A minibinder against a bacterial nucleotide pyrophosphohydrolase

The starting design is a helical minibinder of 84 residues. Its target is a nucleotide pyrophosphohydrolase from an Acidobacteriota bacterium, or possibly one domain of that protein. All structures here are computed, and every verdict on binding comes from a prediction about the interface, with nothing measured.

Target sequence: MSLLPLTPPQSSDSNTNWRDLYRAALLELDPSKLAQRVAEAESAVTAKANELFRNGDGNSEESEDLSDALYALQALRSVLKHASTTVDKPNDMEVA

Starting binder sequence: DEEDEVDEFFRELKEKAGKLSPKLGDAVDKLVKKAKKAKSKKLKIKLIILIKGFIVKYVANGGDDDLEEALEKAEEEVEEILKE

The binder engages the target with helices 1 and 3. In helix 1, Phe9 lies against target Arg23, Leu26 and Leu27, while Glu5, Glu8 and Glu12 form salt bridges with that arginine. In helix 3, Ile49, Ile55, Val56 and Val59 cover a nonpolar surface that includes target Leu29, Pro31, Ala72, Ala75, Leu76 and Val79. Among them, binder Lys52 hydrogen-bonds to the target backbone. Binder Lys41 and Lys42 pair with target Asp65 and Asp68, respectively.

Each design below is compared with the parent, meaning the best design up to that point.

Design 1. F9W and predicted binding to the target: the direction is upward. In binder helix 1, Phe9 rests against target Arg23, Leu26 and Leu27. The tryptophan keeps Arg23 and Leu26 and reaches Tyr22 in place of Leu27. Its broader ring probably covers this patch of aromatic and aliphatic groups more fully, and the gain comes even though binder Glu8 loses its salt bridge to target Arg23. This design becomes the parent.

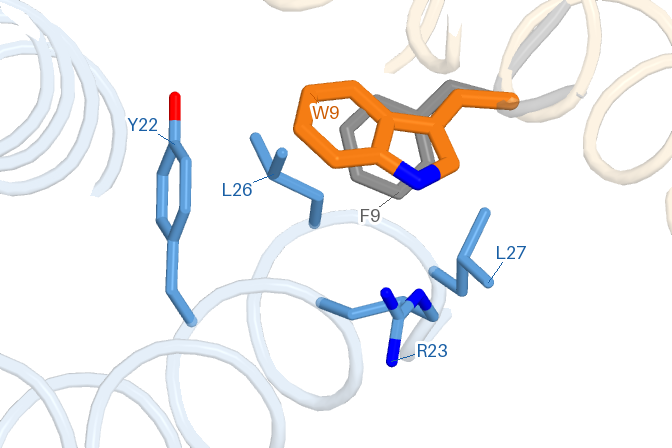
F9W beside target Tyr22, Arg23, Leu26 and Leu27, with the old binder laid onto the new pose, the old side chain gray, the new one orange and target residues blue. In every panel, a dashed line is a polar contact in that particular model; the text follows the consensus of the predictions, so the two can differ.

Design 2. Binding is modelled for A70S, which neither helps nor hurts it. Position 70 lies in binder helix 4, where neither alanine nor serine makes lasting contact with the target. The added hydroxyl has no partner across the interface, and the parent stands.

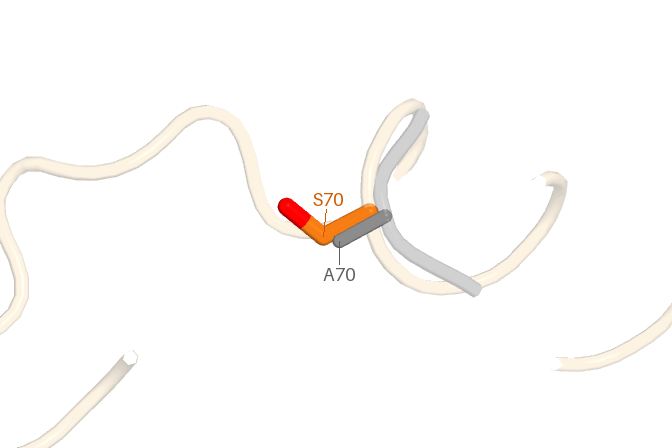
A70S, with no target residue near enough to be drawn.

Design 3. The D1Q variant, set against the parent, is predicted to be an equivalent binder. Asp1 sits near the like-charged target Glu61 in the starting design, but in the parent it has no consistent contact, and neither does the glutamine. Removing this terminal side-chain charge seems to matter little, and the replacement is not kept.

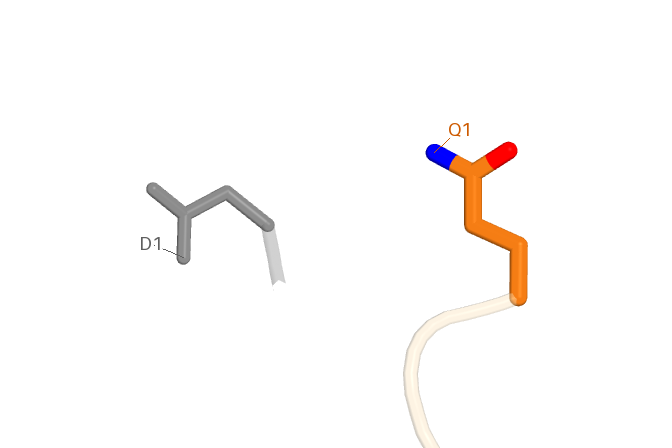
D1Q, with the old binder laid onto the new pose and no target residue within drawing range.

Design 4. With E5N and K41I together, predicted affinity goes down sharply. In the parent, Glu5 of helix 1 no longer holds the target consistently, whereas Lys41 of helix 3 forms a salt bridge with target Asp65. The variant cannot be placed reliably on the target, so its contacts are unknown. Isoleucine cannot pair with a carboxylate, which makes K41I the more natural suspect, but the two effects are not separated. Both replacements are discarded.

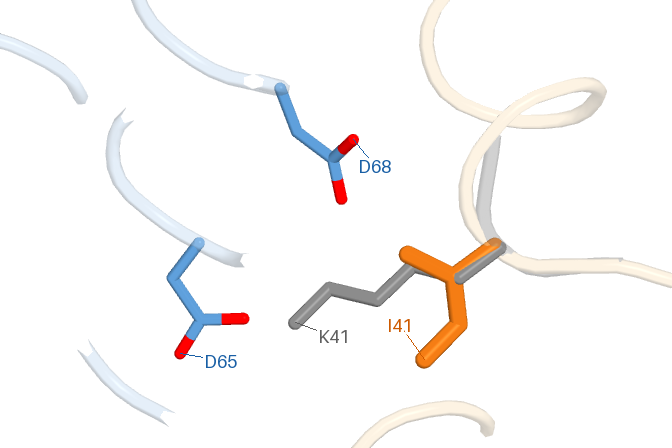
K41I near target Asp65 and Asp68, with the variant laid onto the parent's pose.

Design 5. The binder with I49W should bind less avidly than the parent. Ile49, in helix 3, sits against target Ala72, Ala75 and Leu76. Tryptophan gives up Ala75 but spreads to Tyr22, Ala25, Leu26 and Leu73, with a hydrogen bond to Tyr22, and binder Lys52 gains a contact with target Leu29. The wider reach brings no benefit, perhaps because the ring is too bulky to settle comfortably against the target helices. Ile49 stays.

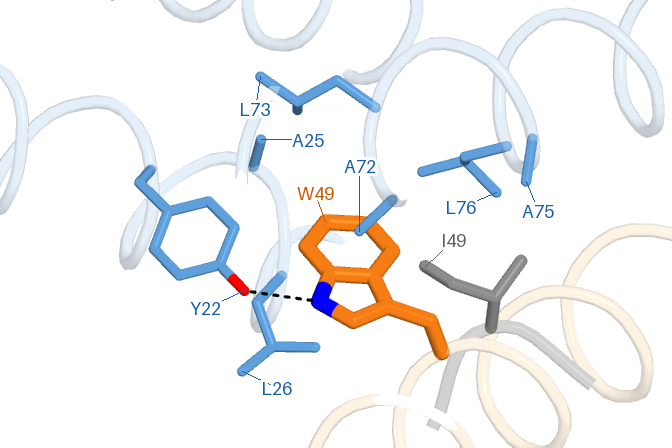
I49W among target Tyr22, Ala25, Leu26, Ala72, Leu73, Ala75 and Leu76.

Design 6. For K52I, the computed change in binding is essentially none. Lys52, in helix 3, hydrogen-bonds to the backbone of target Ala25, Leu26 and Glu28 and lies against Leu26, Leu34 and Leu76. Isoleucine retains only the nonpolar contacts with Leu26 and Leu76. One reading is that the lost hydrogen bonds are offset by no longer having to bury a charge among leucines. The parent is unchanged.

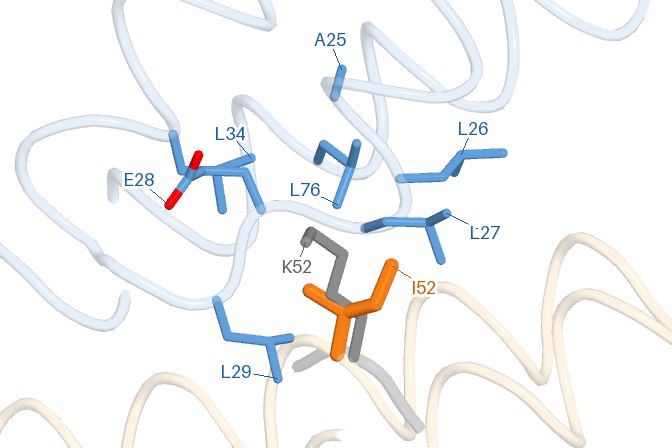
K52I with target Ala25, Leu26, Leu27, Glu28, Leu29, Leu34 and Leu76.

Design 7. When L13Y is evaluated, it hurts predicted binding. Leu13 of helix 1 makes a nonpolar contact with target Leu27. Tyrosine leaves that residue, lies against Leu29 and hydrogen-bonds to the backbone of Leu26. The new bond apparently does not repay the loss of a close fit between leucines, and Leu13 is retained.

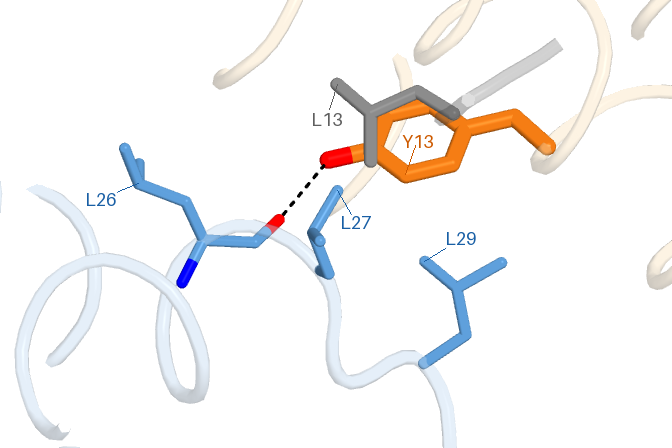
L13Y beside target Leu26, Leu27 and Leu29.

Design 8. Set against the parent, the K52N variant is a stronger binder in the prediction. Asparagine preserves the lysine's hydrogen bonds to the backbone of target Leu26 and Glu28, along with the Leu76 contact. It gives up the bond to Ala25 and the nonpolar contacts with Leu26 and Leu34, while binder Val56 gains target Leu29. A short, neutral amide plausibly combines the merits of lysine and isoleucine here, satisfying the backbone without burying a charge. K52N is carried forward.

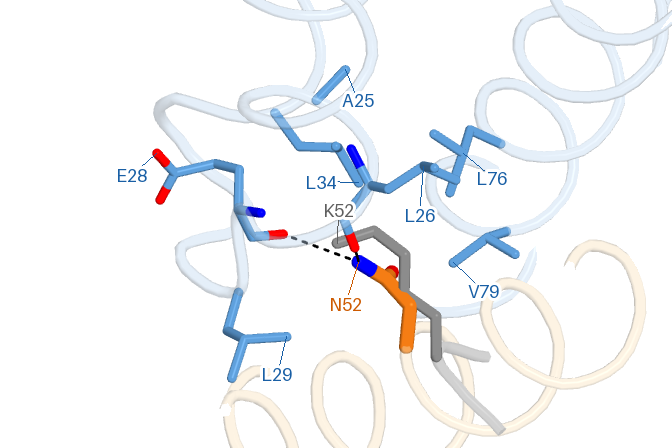
K52N with target Ala25, Leu26, Glu28, Leu29, Leu34, Leu76 and Val79.

Design 9. Predicted affinity for the K57M variant stays about the same. Lys57, in helix 3, only grazes target Ala83, whereas methionine rests against both His82 and Ala83. This added contact lies at the rim of the site, where it may be too exposed to contribute much. The replacement is not adopted.

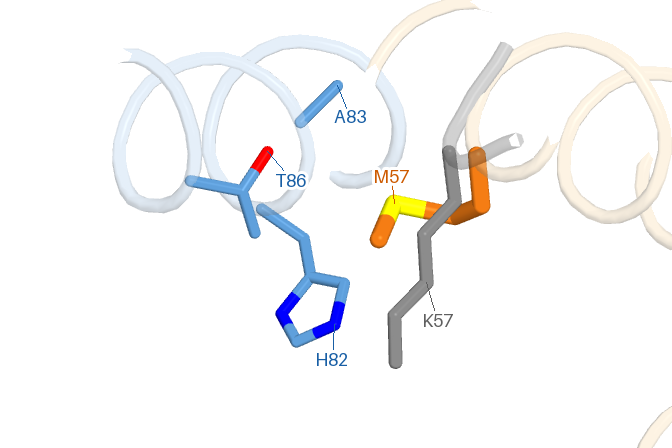
K57M near target His82, Ala83 and Thr86.

Design 10. The binder with L13V is expected to bind less avidly than the parent. Where Leu13 lies firmly against target Leu27, the shorter valine merely brushes Leu27 and Leu29. Valine also favors a helix less than leucine does. Taken with the tyrosine result, this suggests that the position needs leucine's particular reach and shape, and Leu13 remains.

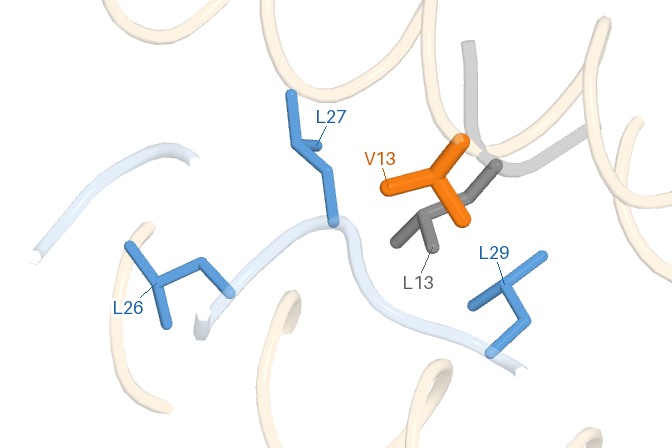
L13V beside target Leu26, Leu27 and Leu29.

Design 11. I49V with D64R, and predicted binding: the direction is upward. Valine keeps the isoleucine's contacts with target Ala72, Ala75 and Leu76. Position 64, in a binder loop, stays clear of the target as either aspartate or arginine, and binder Ala60 loses contact with target Ala83. The contacts do not explain the gain. A smaller residue at 49 may fit more easily, in keeping with the tryptophan result, or the charge reversal may act at a distance. Neither can be credited alone, and both enter the parent.

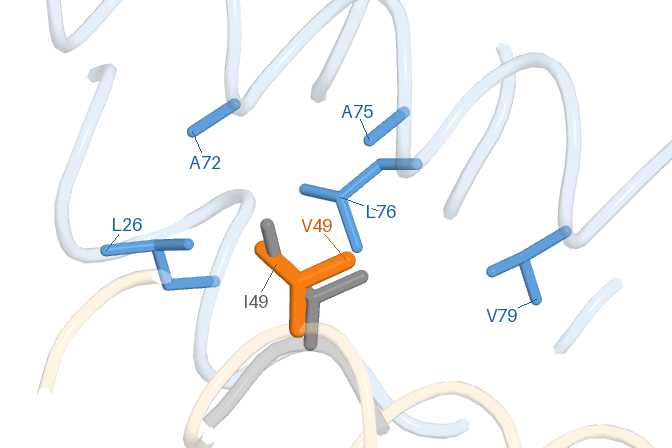
I49V with target Leu26, Ala72, Ala75, Leu76 and Val79.

Design 12. Binding is computed for R11D, which leaves it about where it was. Although position 11 belongs to helix 1, neither arginine nor aspartate engages the target from there. Even a charge reversal is tolerated, and the parent keeps Arg11.

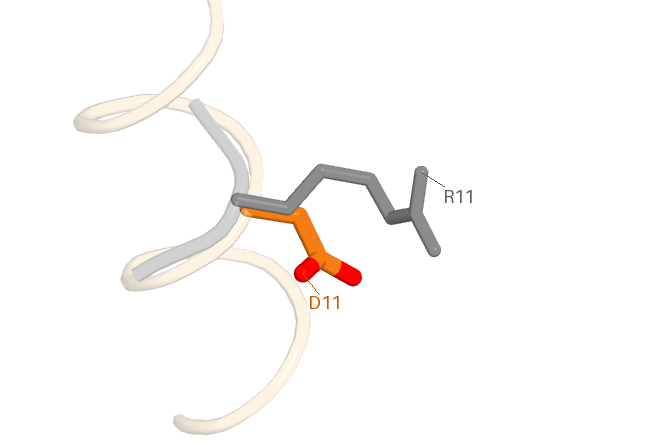
R11D, with no target residue close enough to appear.

Design 13. The K57M variant of the present parent is predicted to be an equivalent binder. Lys57 now rests against target Ala83, and methionine again adds His82. As before, the extra contact brings no evident advantage, and the lysine stays.

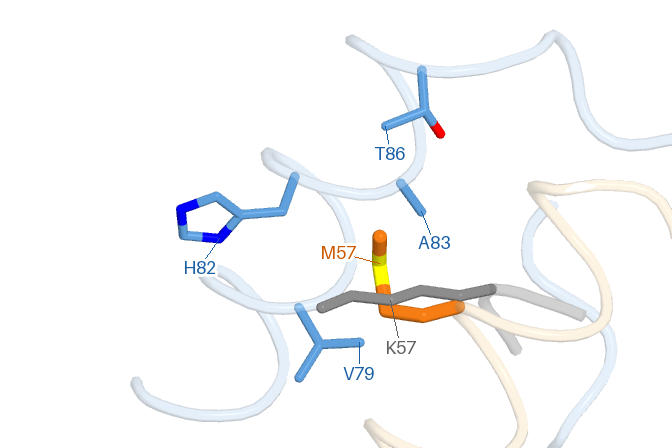
K57M near target Val79, His82, Ala83 and Thr86.

Design 14. Predicted affinity for the variant with D1S, A27S and D65M goes up. These binder positions lie at the amino terminus, in helix 2 and in the loop after helix 3, and none has a persistent target contact before or after. Binder Ala60 regains target Ala83. Removing two aspartates could ease repulsion from the target's acidic residues or subtly alter the binder's shape, but the contacts establish no cause and single out no replacement. All three are carried forward.

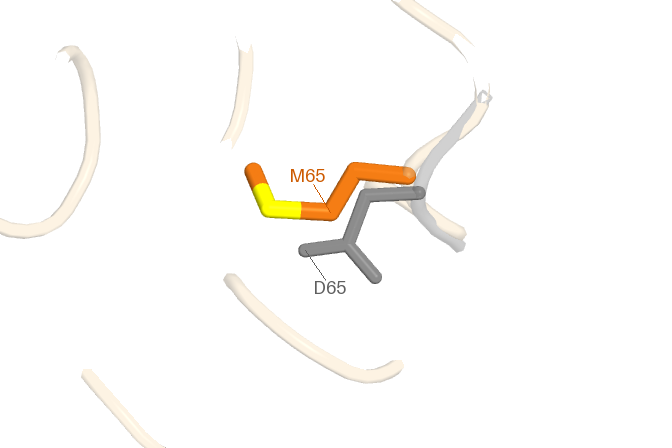
Binder replacement D65M, with no target residue within drawing range.

Design 15. The binder with K57M, N61S and D66N should bind about as avidly as the parent. Lys57 skims target Ala83 and Thr85, whereas methionine lies against His82, Ala83 and Thr86. At binder position 61, in helix 3, asparagine has no regular contact and serine just reaches target Thr86. Loop position 66 remains apart from the target. These peripheral changes are not kept.

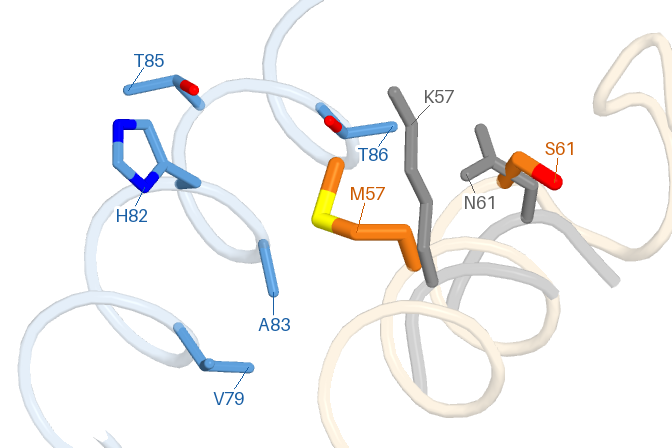
K57M and N61S near target Val79, His82, Ala83, Thr85 and Thr86.

Design 16. For K57M with A70S, the modelled shift in binding is negligible. Methionine again exchanges the lysine's light contacts for firmer ones with target His82, Ala83 and Thr86, and binder Ser70 has no target partner. Binder Glu12 loses its salt bridge to target Arg23 without an evident net cost. The parent stands.

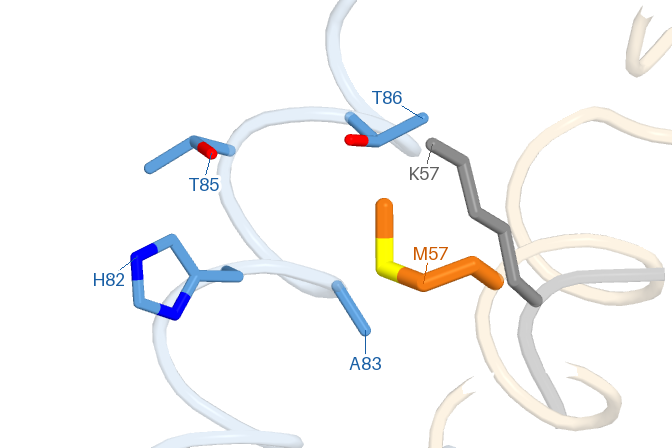
K57M beside target His82, Ala83, Thr85 and Thr86.

Design 17. K23R, D66N and A70S are evaluated together and neither help nor hurt predicted binding. The positions lie in binder helix 2, a loop and helix 4, and none of the old or new side chains holds on to the target. These modest changes away from the interface are not adopted.

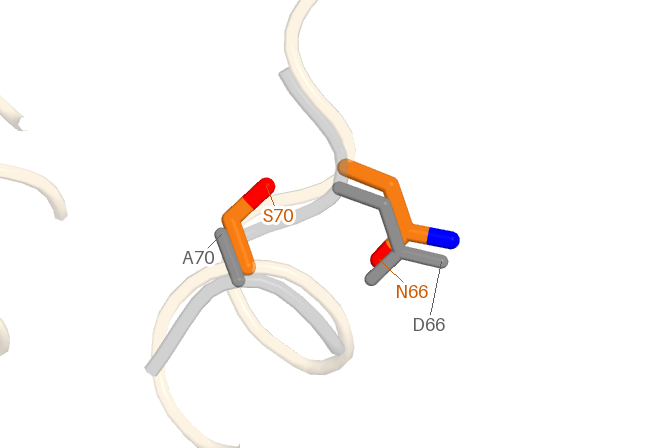
A70S and D66N, with no target residue near enough to be shown.

Design 18. The variant with E12R and V56I, set against the parent, is predicted to be a far weaker binder. In helix 1, arginine keeps the contact of Glu12 with target Leu27 but loses the salt bridge to Arg23. In helix 3, isoleucine keeps the contacts of Val56 with target Leu29, Pro31 and Val79 and adds Leu34. Since design 16 tolerates losing the bridge, repulsion between the arginines or crowding at position 56 seems a likelier cause. The blame cannot be divided, and both replacements are dropped.

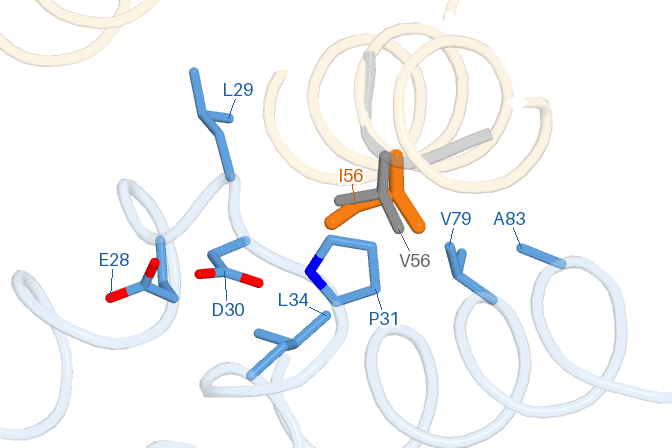
V56I among target Glu28, Leu29, Asp30, Pro31, Leu34, Val79 and Ala83.

Design 19. Predicted affinity for the E76A variant stays much the same. Binder position 76, in helix 4, makes no sustained contact with the target as glutamate or alanine. Removing this acid brings no clear benefit, and the parent is retained.

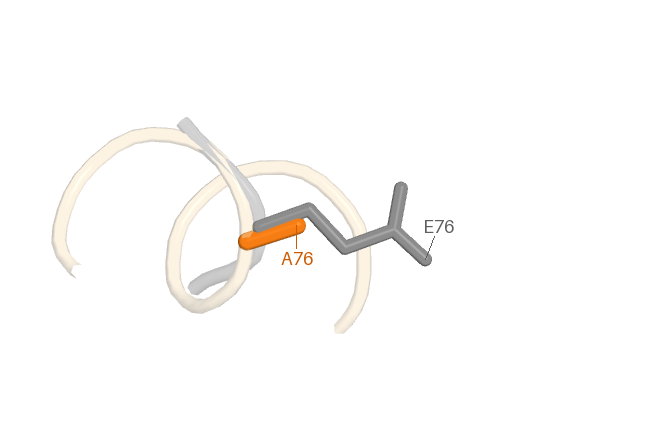
E76A, with no target residue close enough to be drawn.

The best design overall is design 14, which carries D1S, F9W, A27S, I49V, K52N, D64R and D65M. It is predicted to bind far better than the starting design, and its interface is modelled with confidence.

Final binder sequence: SEEDEVDEWFRELKEKAGKLSPKLGDSVDKLVKKAKKAKSKKLKIKLIVLINGFIVKYVANGGRMDLEEALEKAEEEVEEILKE

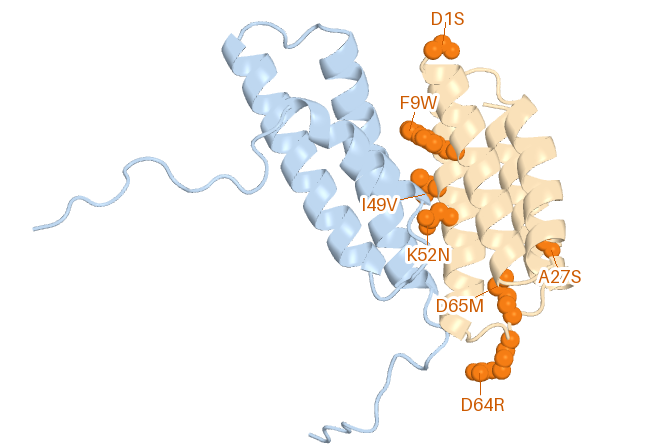
The whole final complex, with the target pale blue, the binder pale orange and the side chains that differ from the start shown as orange spheres.

For this target, the predictions favor a closely fitted nonpolar interface on binder helices 1 and 3. Position 9 does well with a large aromatic ring, which in the final model covers target Tyr22, Arg23, Leu26 and Leu27. Position 13 favors leucine against target Leu27, and position 49 a compact aliphatic side chain against target Ala72, Ala75 and Leu76. Binder Ile48, Ile55, Val56, Val59 and Ala60 complete the nonpolar face. Within it, position 52 favors a neutral amide that hydrogen-bonds to the backbone of target Leu26 and Glu28.

Around this face, the favored design keeps complementary charges: binder Glu12 against target Arg23, and binder Lys41 and Lys42 against target Asp65 and Asp68. Their individual contributions remain unresolved. The predictions argue against tryptophan at 49, tyrosine or valine at 13, and especially the combinations E5N with K41I and E12R with V56I. Added contact at rim position 57 offers little, as do single replacements away from the interface, although a combination of outlying changes can improve predicted binding.